A tyrosine on one helix of the target, a bacterial DNA-binding transcriptional regulator of the MerR family, stands out in this site: the starting antibody Fv meets it with aromatic, aliphatic and polar side chains from CDR-H2. All structures and outcomes here are computed predictions, and none has been tested experimentally.

Target sequence: MEYTIRQVAEMVDLTTYTLRYYEKEGLLPFIERNEHGNRIFKDNDIEWVQLVCCLRDTGMPIAEIKDYVDLCRVGDETTEQRRQIILEHKLKVEQKIEKMKQSLVKINKKLKCYNNLTIKEETDVCNPNYKIND

Starting design: VH: QVQLVQSGAEVKKPGASVKVSCKASGYNITKHAVNWMRQAPGQGLEWMGWINEQIEKITYADKFQGRVTFTLDTSISTAYMELSRLRSDDTAVYYCAREGGKDGRPSGLDIWGQGTLVTVSS VL: DVVMTQSPLSLPVTLGQPASISCRSSQSLVDDDGDTELHWYLQKPGQSPQLLIYEVSNRLSGVPDRFSGSGSGTDFTLKISRVEAEDVGVYYCMQFLEEPITFGQGTKLEIK

A model of the two together, with the target as the first chain:
Amino acid sequence: MEYTIRQVAEMVDLTTYTLRYYEKEGLLPFIERNEHGNRIFKDNDIEWVQLVCCLRDTGMPIAEIKDYVDLCRVGDETTEQRRQIILEHKLKVEQKIEKMKQSLVKINKKLKCYNNLTIKEETDVCNPNYKIND
Amino acid sequence: QVQLVQSGAEVKKPGASVKVSCKASGYNITKHAVNWMRQAPGQGLEWMGWINEQIEKITYADKFQGRVTFTLDTSISTAYMELSRLRSDDTAVYYCAREGGKDGRPSGLDIWGQGTLVTVSS
Amino acid sequence: DVVMTQSPLSLPVTLGQPASISCRSSQSLVDDDGDTELHWYLQKPGQSPQLLIYEVSNRLSGVPDRFSGSGSGTDFTLKISRVEAEDVGVYYCMQFLEEPITFGQGTKLEIK
Repeated sequence: MEYTIRQVAEMVDLTTYTLRYYEKEGLLPFIERNEHGNRIFKDNDIEWVQLVCCLRDTGMPIAEIKDYVDLCRVGDETTEQRRQIILEHKLKVEQKIEKMKQSLVKINKKLKCYNNLTIKEETDVCNPNYKIND
Repeated sequence: QVQLVQSGAEVKKPGASVKVSCKASGYNITKHAVNWMRQAPGQGLEWMGWINEQIEKITYADKFQGRVTFTLDTSISTAYMELSRLRSDDTAVYYCAREGGKDGRPSGLDIWGQGTLVTVSS
Repeated sequence: DVVMTQSPLSLPVTLGQPASISCRSSQSLVDDDGDTELHWYLQKPGQSPQLLIYEVSNRLSGVPDRFSGSGSGTDFTLKISRVEAEDVGVYYCMQFLEEPITFGQGTKLEIK
């Protein structure tokens, strides 16, 4: 399948400017042009775009993604280096997930406070501004 | 429902700074550049620059370079524009707008905030 | 910088009659994918600008079909086939090809 830059932008919820920028920065290797000079994306190019989007969405800086793509272009001799980049990123993402889980515990505890209030309770015990001795 | 909601009007003295907020809802603020424009009373639209989190890029129009700062707080889906060393000719309505392109929809600025009037007077 | 020049700057029109607004850019607005980065906005009195027409001729969803855009390269036109009271405001063309992003001066459309 061949796709225009507008079709690809729609698929990944990006602007065409962003996709052109990614190509210019070396994140999208081997994008072909037709006889009119327009970009033609193929199925493999969509896979590259989706990978770049995934890495960006999970917090990898563009410079680090470029390093990864550069290693991909070198070939089989960089397989272990590329694996280490992805592993390190996975660990960073797992740390963010764990932090969010810990925060959710605190949020659930606060919600339980509100769910346990009785109709006759006149004291605002779940409010941090509550003063027990007043 | 995609929208941008800006902070309220401000009155400032010359030499002060102002920080205008622009809160996005209905979409991921990191996926579309946020542009800033202003419109002095009775005048046309003037582009101040943009911030694009997706590509880690900020551009300030030359006129505002050194006086304006764009920031983004992704945790609350809010963009900020701060303009320093205010002068009386900075009195204008300030707009945020997002770069389009979602779902094959337009390039350009497809969604605008309601505007924030900043008045600079002695 | 790309200079955008609109004409006329003031456009009084009788209800139900056609209106036409011209916009000219100081350079071609065609990007390297063949799309033309010329867009039209309406700013109704007391409101923020709103997108009407993107990439020369494409109406944004919800824009009445009495609005149409045309042109190529550097010369563009916005037409309203039958002006209605709700069409009053200032119309801007905008180029989104090159930084700094630039607008035309605006065309104030008034009834009568």

Numbering runs sequentially along each chain and follows no antibody scheme. Binder residues are labelled heavy or light. The tyrosine, target Tyr17, contacts heavy Trp50, Ile55 and Lys57, while acidic light-chain residues pair with target Arg6, Arg20 and Arg39. Each round tests a swap against the working design, the best variant so far.

## Round 1: heavy p.Lys57Tyr

Heavy Lys57 in CDR-H2 hydrogen-bonds to target Tyr17. With tyrosine in its place, computed binding goes down, and the swap is dropped. The variant has no reliable pose, so its contacts are unknown. A rigid ring may be unable to reproduce the flexible lysine's hydrogen bond.

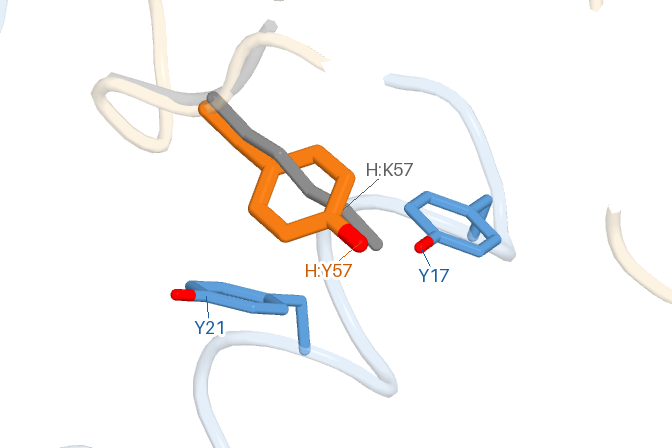
Heavy p.Lys57Tyr beside target Tyr17 and Tyr21, with the old side chain gray, the new one orange and target residues blue. The close-ups each come from a single predicted structure, whose polar contacts are dashed; a bond that most other predictions lack is treated as absent in the text.

## Round 2: heavy p.Ile55Tyr

Tyrosine replaces heavy Ile55, which nestles among target Tyr17, Thr18, Tyr21 and Tyr22. Computed binding goes down, so isoleucine stays. The complex cannot be placed with confidence; plausibly, the larger side chain does not fit this helical surface.

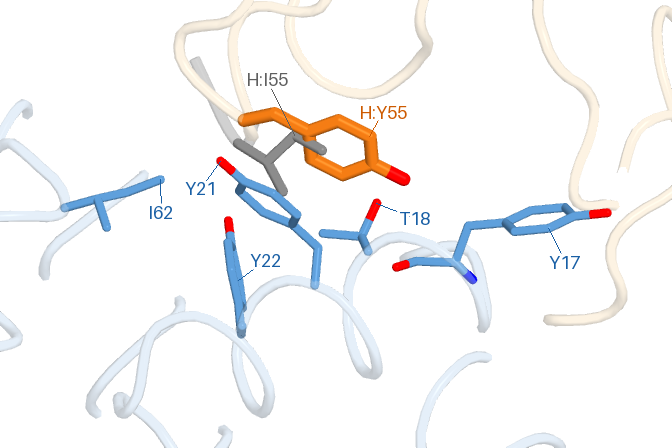
Heavy p.Ile55Tyr with target Tyr17, Thr18, Tyr21, Tyr22 and Ile62.

## Round 3: heavy p.Gly104Arg

Heavy Gly104 in CDR-H3 has no stable contact with the target. Arginine leaves computed binding about level and is not kept. It only grazes target Glu10, apparently forming no useful charge pair. Elsewhere, heavy Lys31 and His32 gain contacts with target Asp13, without evident benefit.

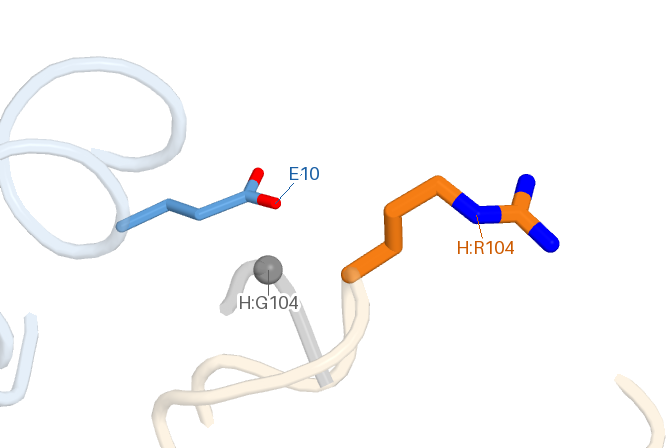
Heavy p.Gly104Arg near target Glu10.

## Round 4: heavy p.Glu99Thr

This swap shortens and neutralizes heavy Glu99, a CDR-H3 residue resting against target Thr15. Computed binding holds steady, and glutamate remains. The threonine scarcely reaches target Thr15, suggesting that the original packing contributes little.

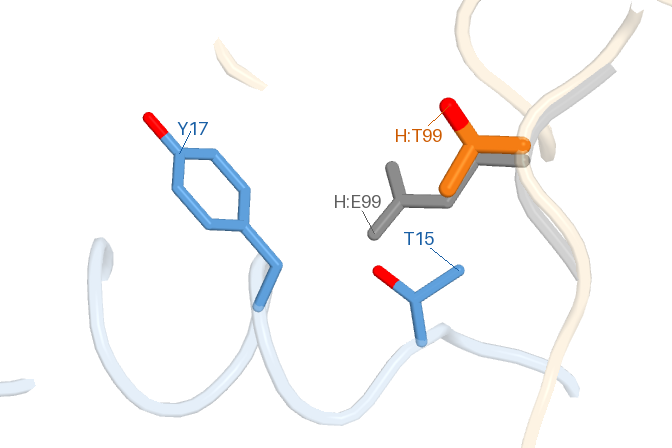
Heavy p.Glu99Thr with target Thr15 and Tyr17.

## Round 5: light p.Asp32Trp

Light Asp32 in CDR-L1 forms a salt bridge with target Arg39. When tryptophan takes over, computed binding goes down sharply, and the swap is discarded. No dependable pose emerges. Lost charge pairing, added bulk or both could be responsible.

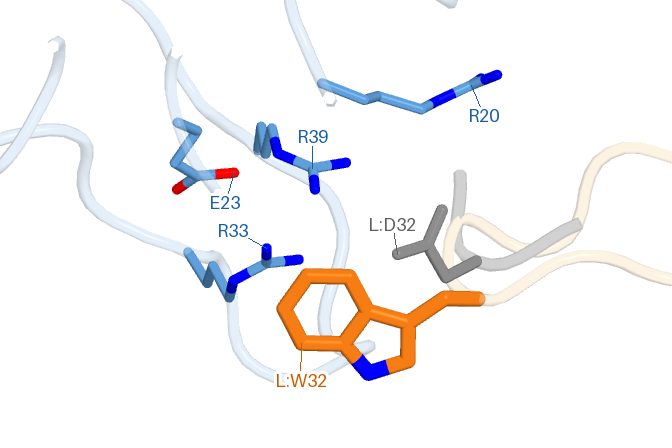
Light p.Asp32Trp with target Arg20, Glu23, Arg33 and Arg39.

## Round 6: light p.Asp35Phe

Light Asp35, also in CDR-L1, forms a salt bridge with target Arg6. With phenylalanine there, computed binding goes up, and this variant becomes the working design.

The ring lies against target Arg6. Aromatic faces suit arginine's flat, charged group, and light Glu55 still supplies a salt bridge, so packing may be worth more here than another acid. Heavy Lys31 also gains packing with target Leu14, and heavy His32 a hydrogen bond to target Asp13, so the benefit may not be wholly local.

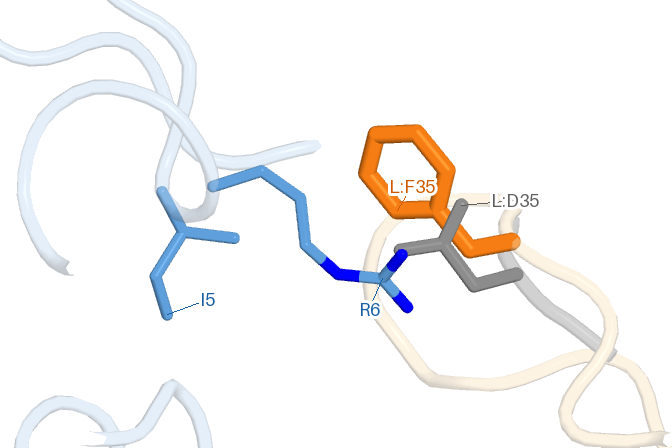
Light p.Asp35Phe with target Ile5 and Arg6.

## Round 7: heavy p.Ile55Phe

Phenylalanine now replaces heavy Ile55 amid target Tyr17, Thr18, Tyr21 and Tyr22. Computed binding goes down, and isoleucine is retained. The ring loses target Tyr22 while keeping the other neighbours. Heavy Lys57 and His32 lose their hydrogen bonds, although heavy Lys102 gains a salt bridge to target Asp13. Together with the tyrosine result, this suggests that aromatic rings are too bulky here and shift the surrounding loops.

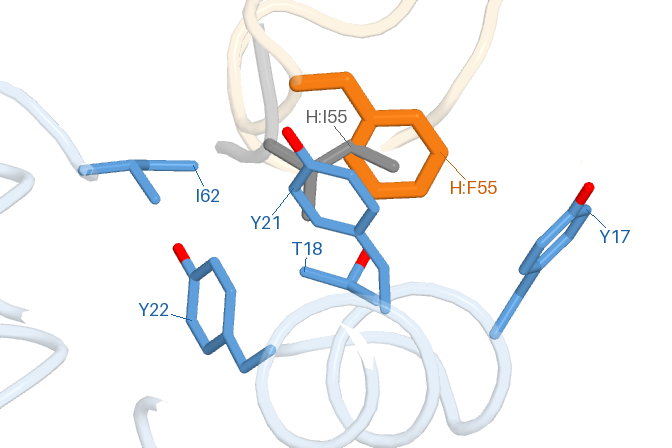
Heavy p.Ile55Phe with target Tyr17, Thr18, Tyr21, Tyr22 and Ile62.

## Round 8: light p.Glu55Asp

Light Glu55 in CDR-L2 both leans on target Arg6 and pairs with its charge. Shortening it to aspartate leaves computed binding essentially unchanged, and the swap is not adopted. The salt bridge survives without the packing, which therefore seems dispensable.

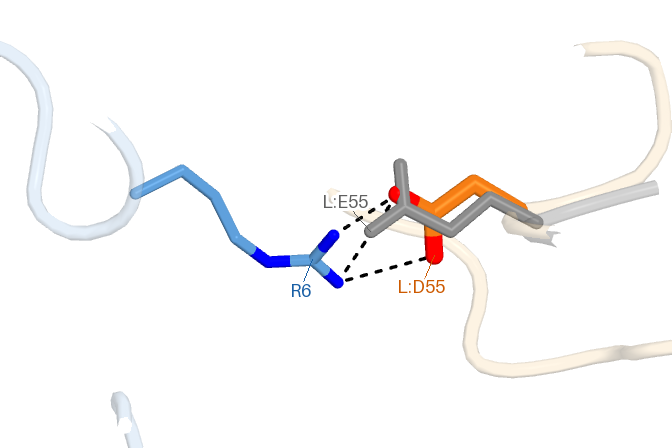
Light p.Glu55Asp beside target Arg6.

## Round 9: heavy p.Ser107Gln

Heavy Ser107 in CDR-H3, which brushes target Arg6, becomes glutamine. Computed binding stays about the same, so serine remains. The longer side chain finds no lasting partner, and contacts from heavy Lys31 to target Leu14 and heavy Asn52 to target Thr18 disappear at no apparent cost.

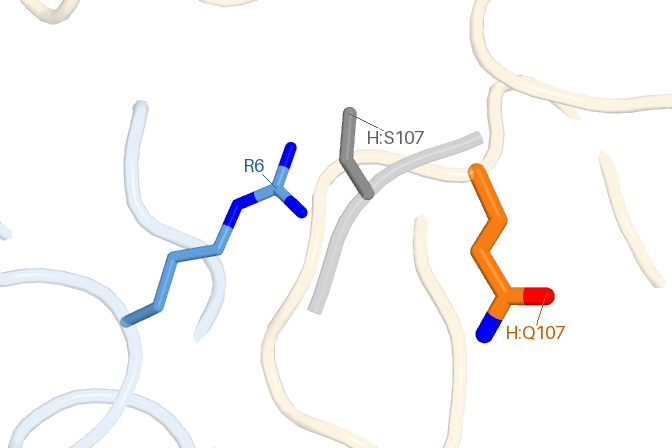
Heavy p.Ser107Gln near target Arg6.

## Round 10: light p.Asp33Arg

Light Asp33 in CDR-L1 forms salt bridges with target Arg20 and Arg39, hydrogen-bonds to the latter's backbone and sits against target Ile5. With arginine substituted, computed binding goes down steeply, and the swap is rejected. The pose is too uncertain to interpret, but a positive charge facing these arginines probably turns attraction into repulsion.

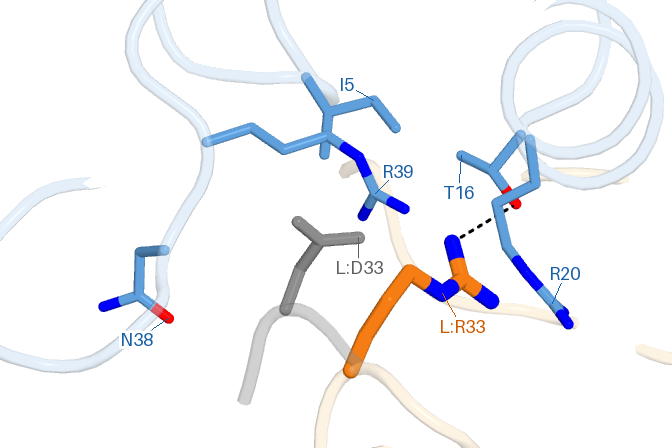
Light p.Asp33Arg with target Ile5, Thr16, Arg20, Asn38 and Arg39.

## Round 11: heavy p.Gly104Ile

In the working design, heavy Gly104 lightly touches target Glu10. Isoleucine makes no clear difference to computed binding and is set aside. It has no persistent target contact. As with arginine, this position seems too peripheral for a side chain to matter much.

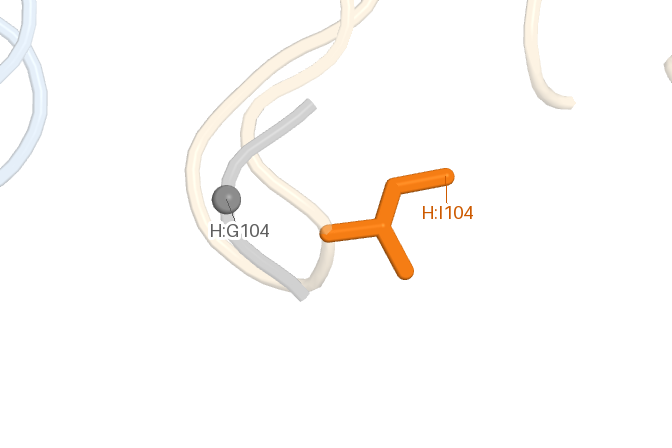
Heavy p.Gly104Ile, with the old binder overlaid on the new pose and no target residue close enough to draw.

## Round 12: light p.Asp33Ser

Serine replaces light Asp33, the partner of target Ile5, Arg20 and Arg39. Computed binding goes down, and aspartate stays. The serine only skims target Ile5 and Asn38, and the salt bridges are gone. Removing the charge costs less than reversing it, consistent with an electrostatic preference for an acid.

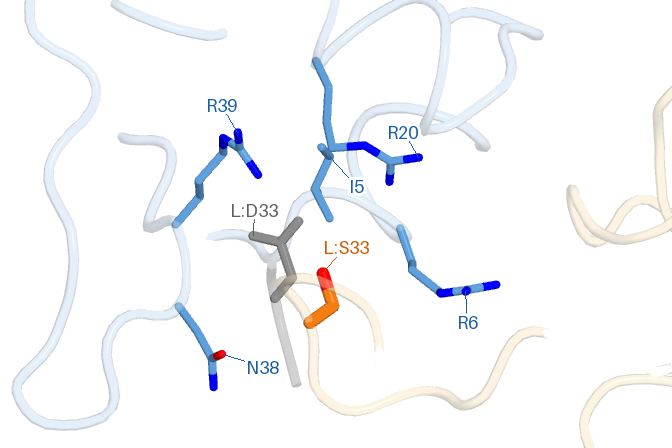
Light p.Asp33Ser with target Ile5, Arg6, Arg20, Asn38 and Arg39.

## Round 13: heavy p.Asp110Ala

Heavy Asp110 in CDR-H3 makes no stable target contact. On changing it to alanine, computed binding goes up, and the swap joins light p.Asp35Phe in the working design. Alanine makes no stable contact either, and heavy Lys31 loses its packing with target Leu14, so the contacts do not explain the gain. An effect on loop shape or overall charge is possible.

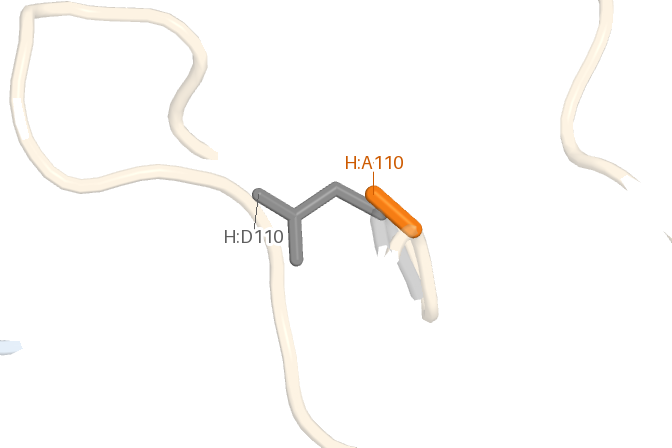
Heavy p.Asp110Ala, with no target residue near enough to draw.

## Round 14: heavy p.His32Arg

Heavy His32 in CDR-H1, hydrogen-bonded to target Asp13, becomes arginine. Computed binding goes up, and the swap is carried forward.

The arginine forms a salt bridge with target Asp13, hydrogen-bonds to its backbone and lies along target Leu14 and Thr15. Its charge and reach probably suit this loop well enough to outweigh losses elsewhere: the hydrogen bond from heavy Asn52 to target Thr18, and some CDR-L1 packing against target Arg20 and Arg39.

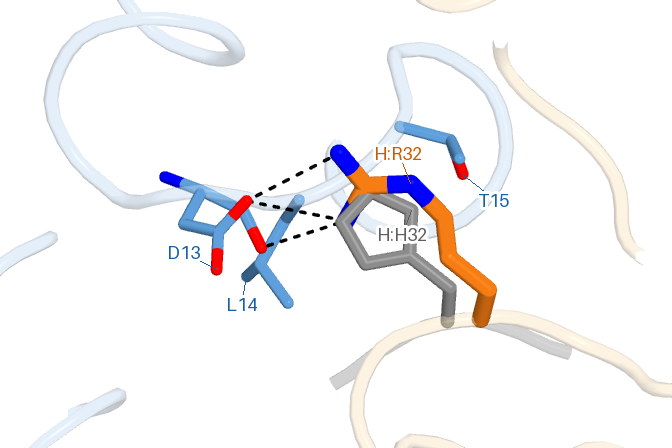
Heavy p.His32Arg with target Asp13, Leu14 and Thr15.

## Round 15: heavy p.Pro106Ala

Alanine replaces heavy Pro106, which rests against target Arg6 from CDR-H3. Computed binding hardly moves, and proline is kept. The alanine has no consistent target contact, so the proline's packing appears to be minor.

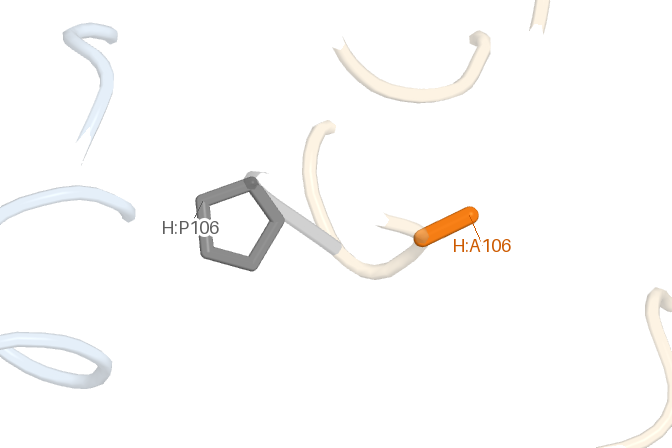
Heavy p.Pro106Ala, with the old binder overlaid on the new pose and no target residue within drawing range.

## The final design and what the target favors

The best design combines heavy p.His32Arg/p.Asp110Ala with light p.Asp35Phe. Relative to the start, computed binding goes up by a large margin, and the interface is predicted with moderate confidence.

Final design: VH: QVQLVQSGAEVKKPGASVKVSCKASGYNITKRAVNWMRQAPGQGLEWMGWINEQIEKITYADKFQGRVTFTLDTSISTAYMELSRLRSDDTAVYYCAREGGKDGRPSGLAIWGQGTLVTVSS VL: DVVMTQSPLSLPVTLGQPASISCRSSQSLVDDDGFTELHWYLQKPGQSPQLLIYEVSNRLSGVPDRFSGSGSGTDFTLKISRVEAEDVGVYYCMQFLEEPITFGQGTKLEIK

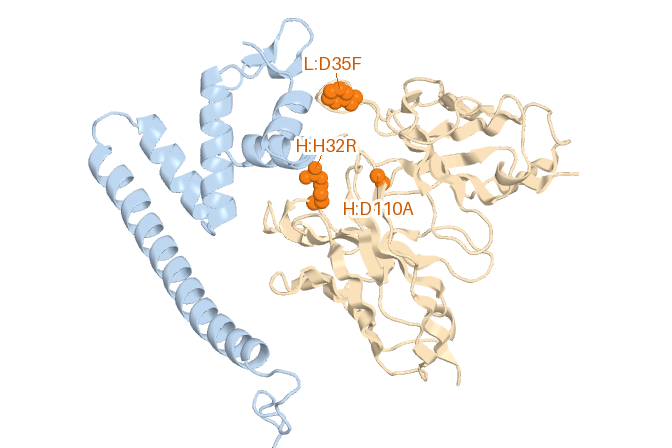
The final complex, with the target pale blue, the binder pale orange and side chains that differ from the start as orange spheres.

On the light chain, the predictions favor aspartates at positions 32 and 33, facing target Arg20, Arg33 and Arg39. At target Arg6 they favor phenylalanine at light 35, alongside either acid at light 55.

On the heavy chain, they favor isoleucine at 55 against the tyrosine-rich helix, lysine at 57 for target Tyr17, and arginine at 32 for the loop around target Asp13. Alanine is preferred to aspartate at heavy 110, for unclear reasons. Heavy Glu53, Gln54 and Glu56 engage target Arg56 but remain untested, while the swaps tried at heavy 99, 104, 106 and 107 make little difference.

The predictions argue against aromatic rings at heavy 55, tyrosine at heavy 57, tryptophan at light 32, and removing or, above all, reversing the charge at light 33.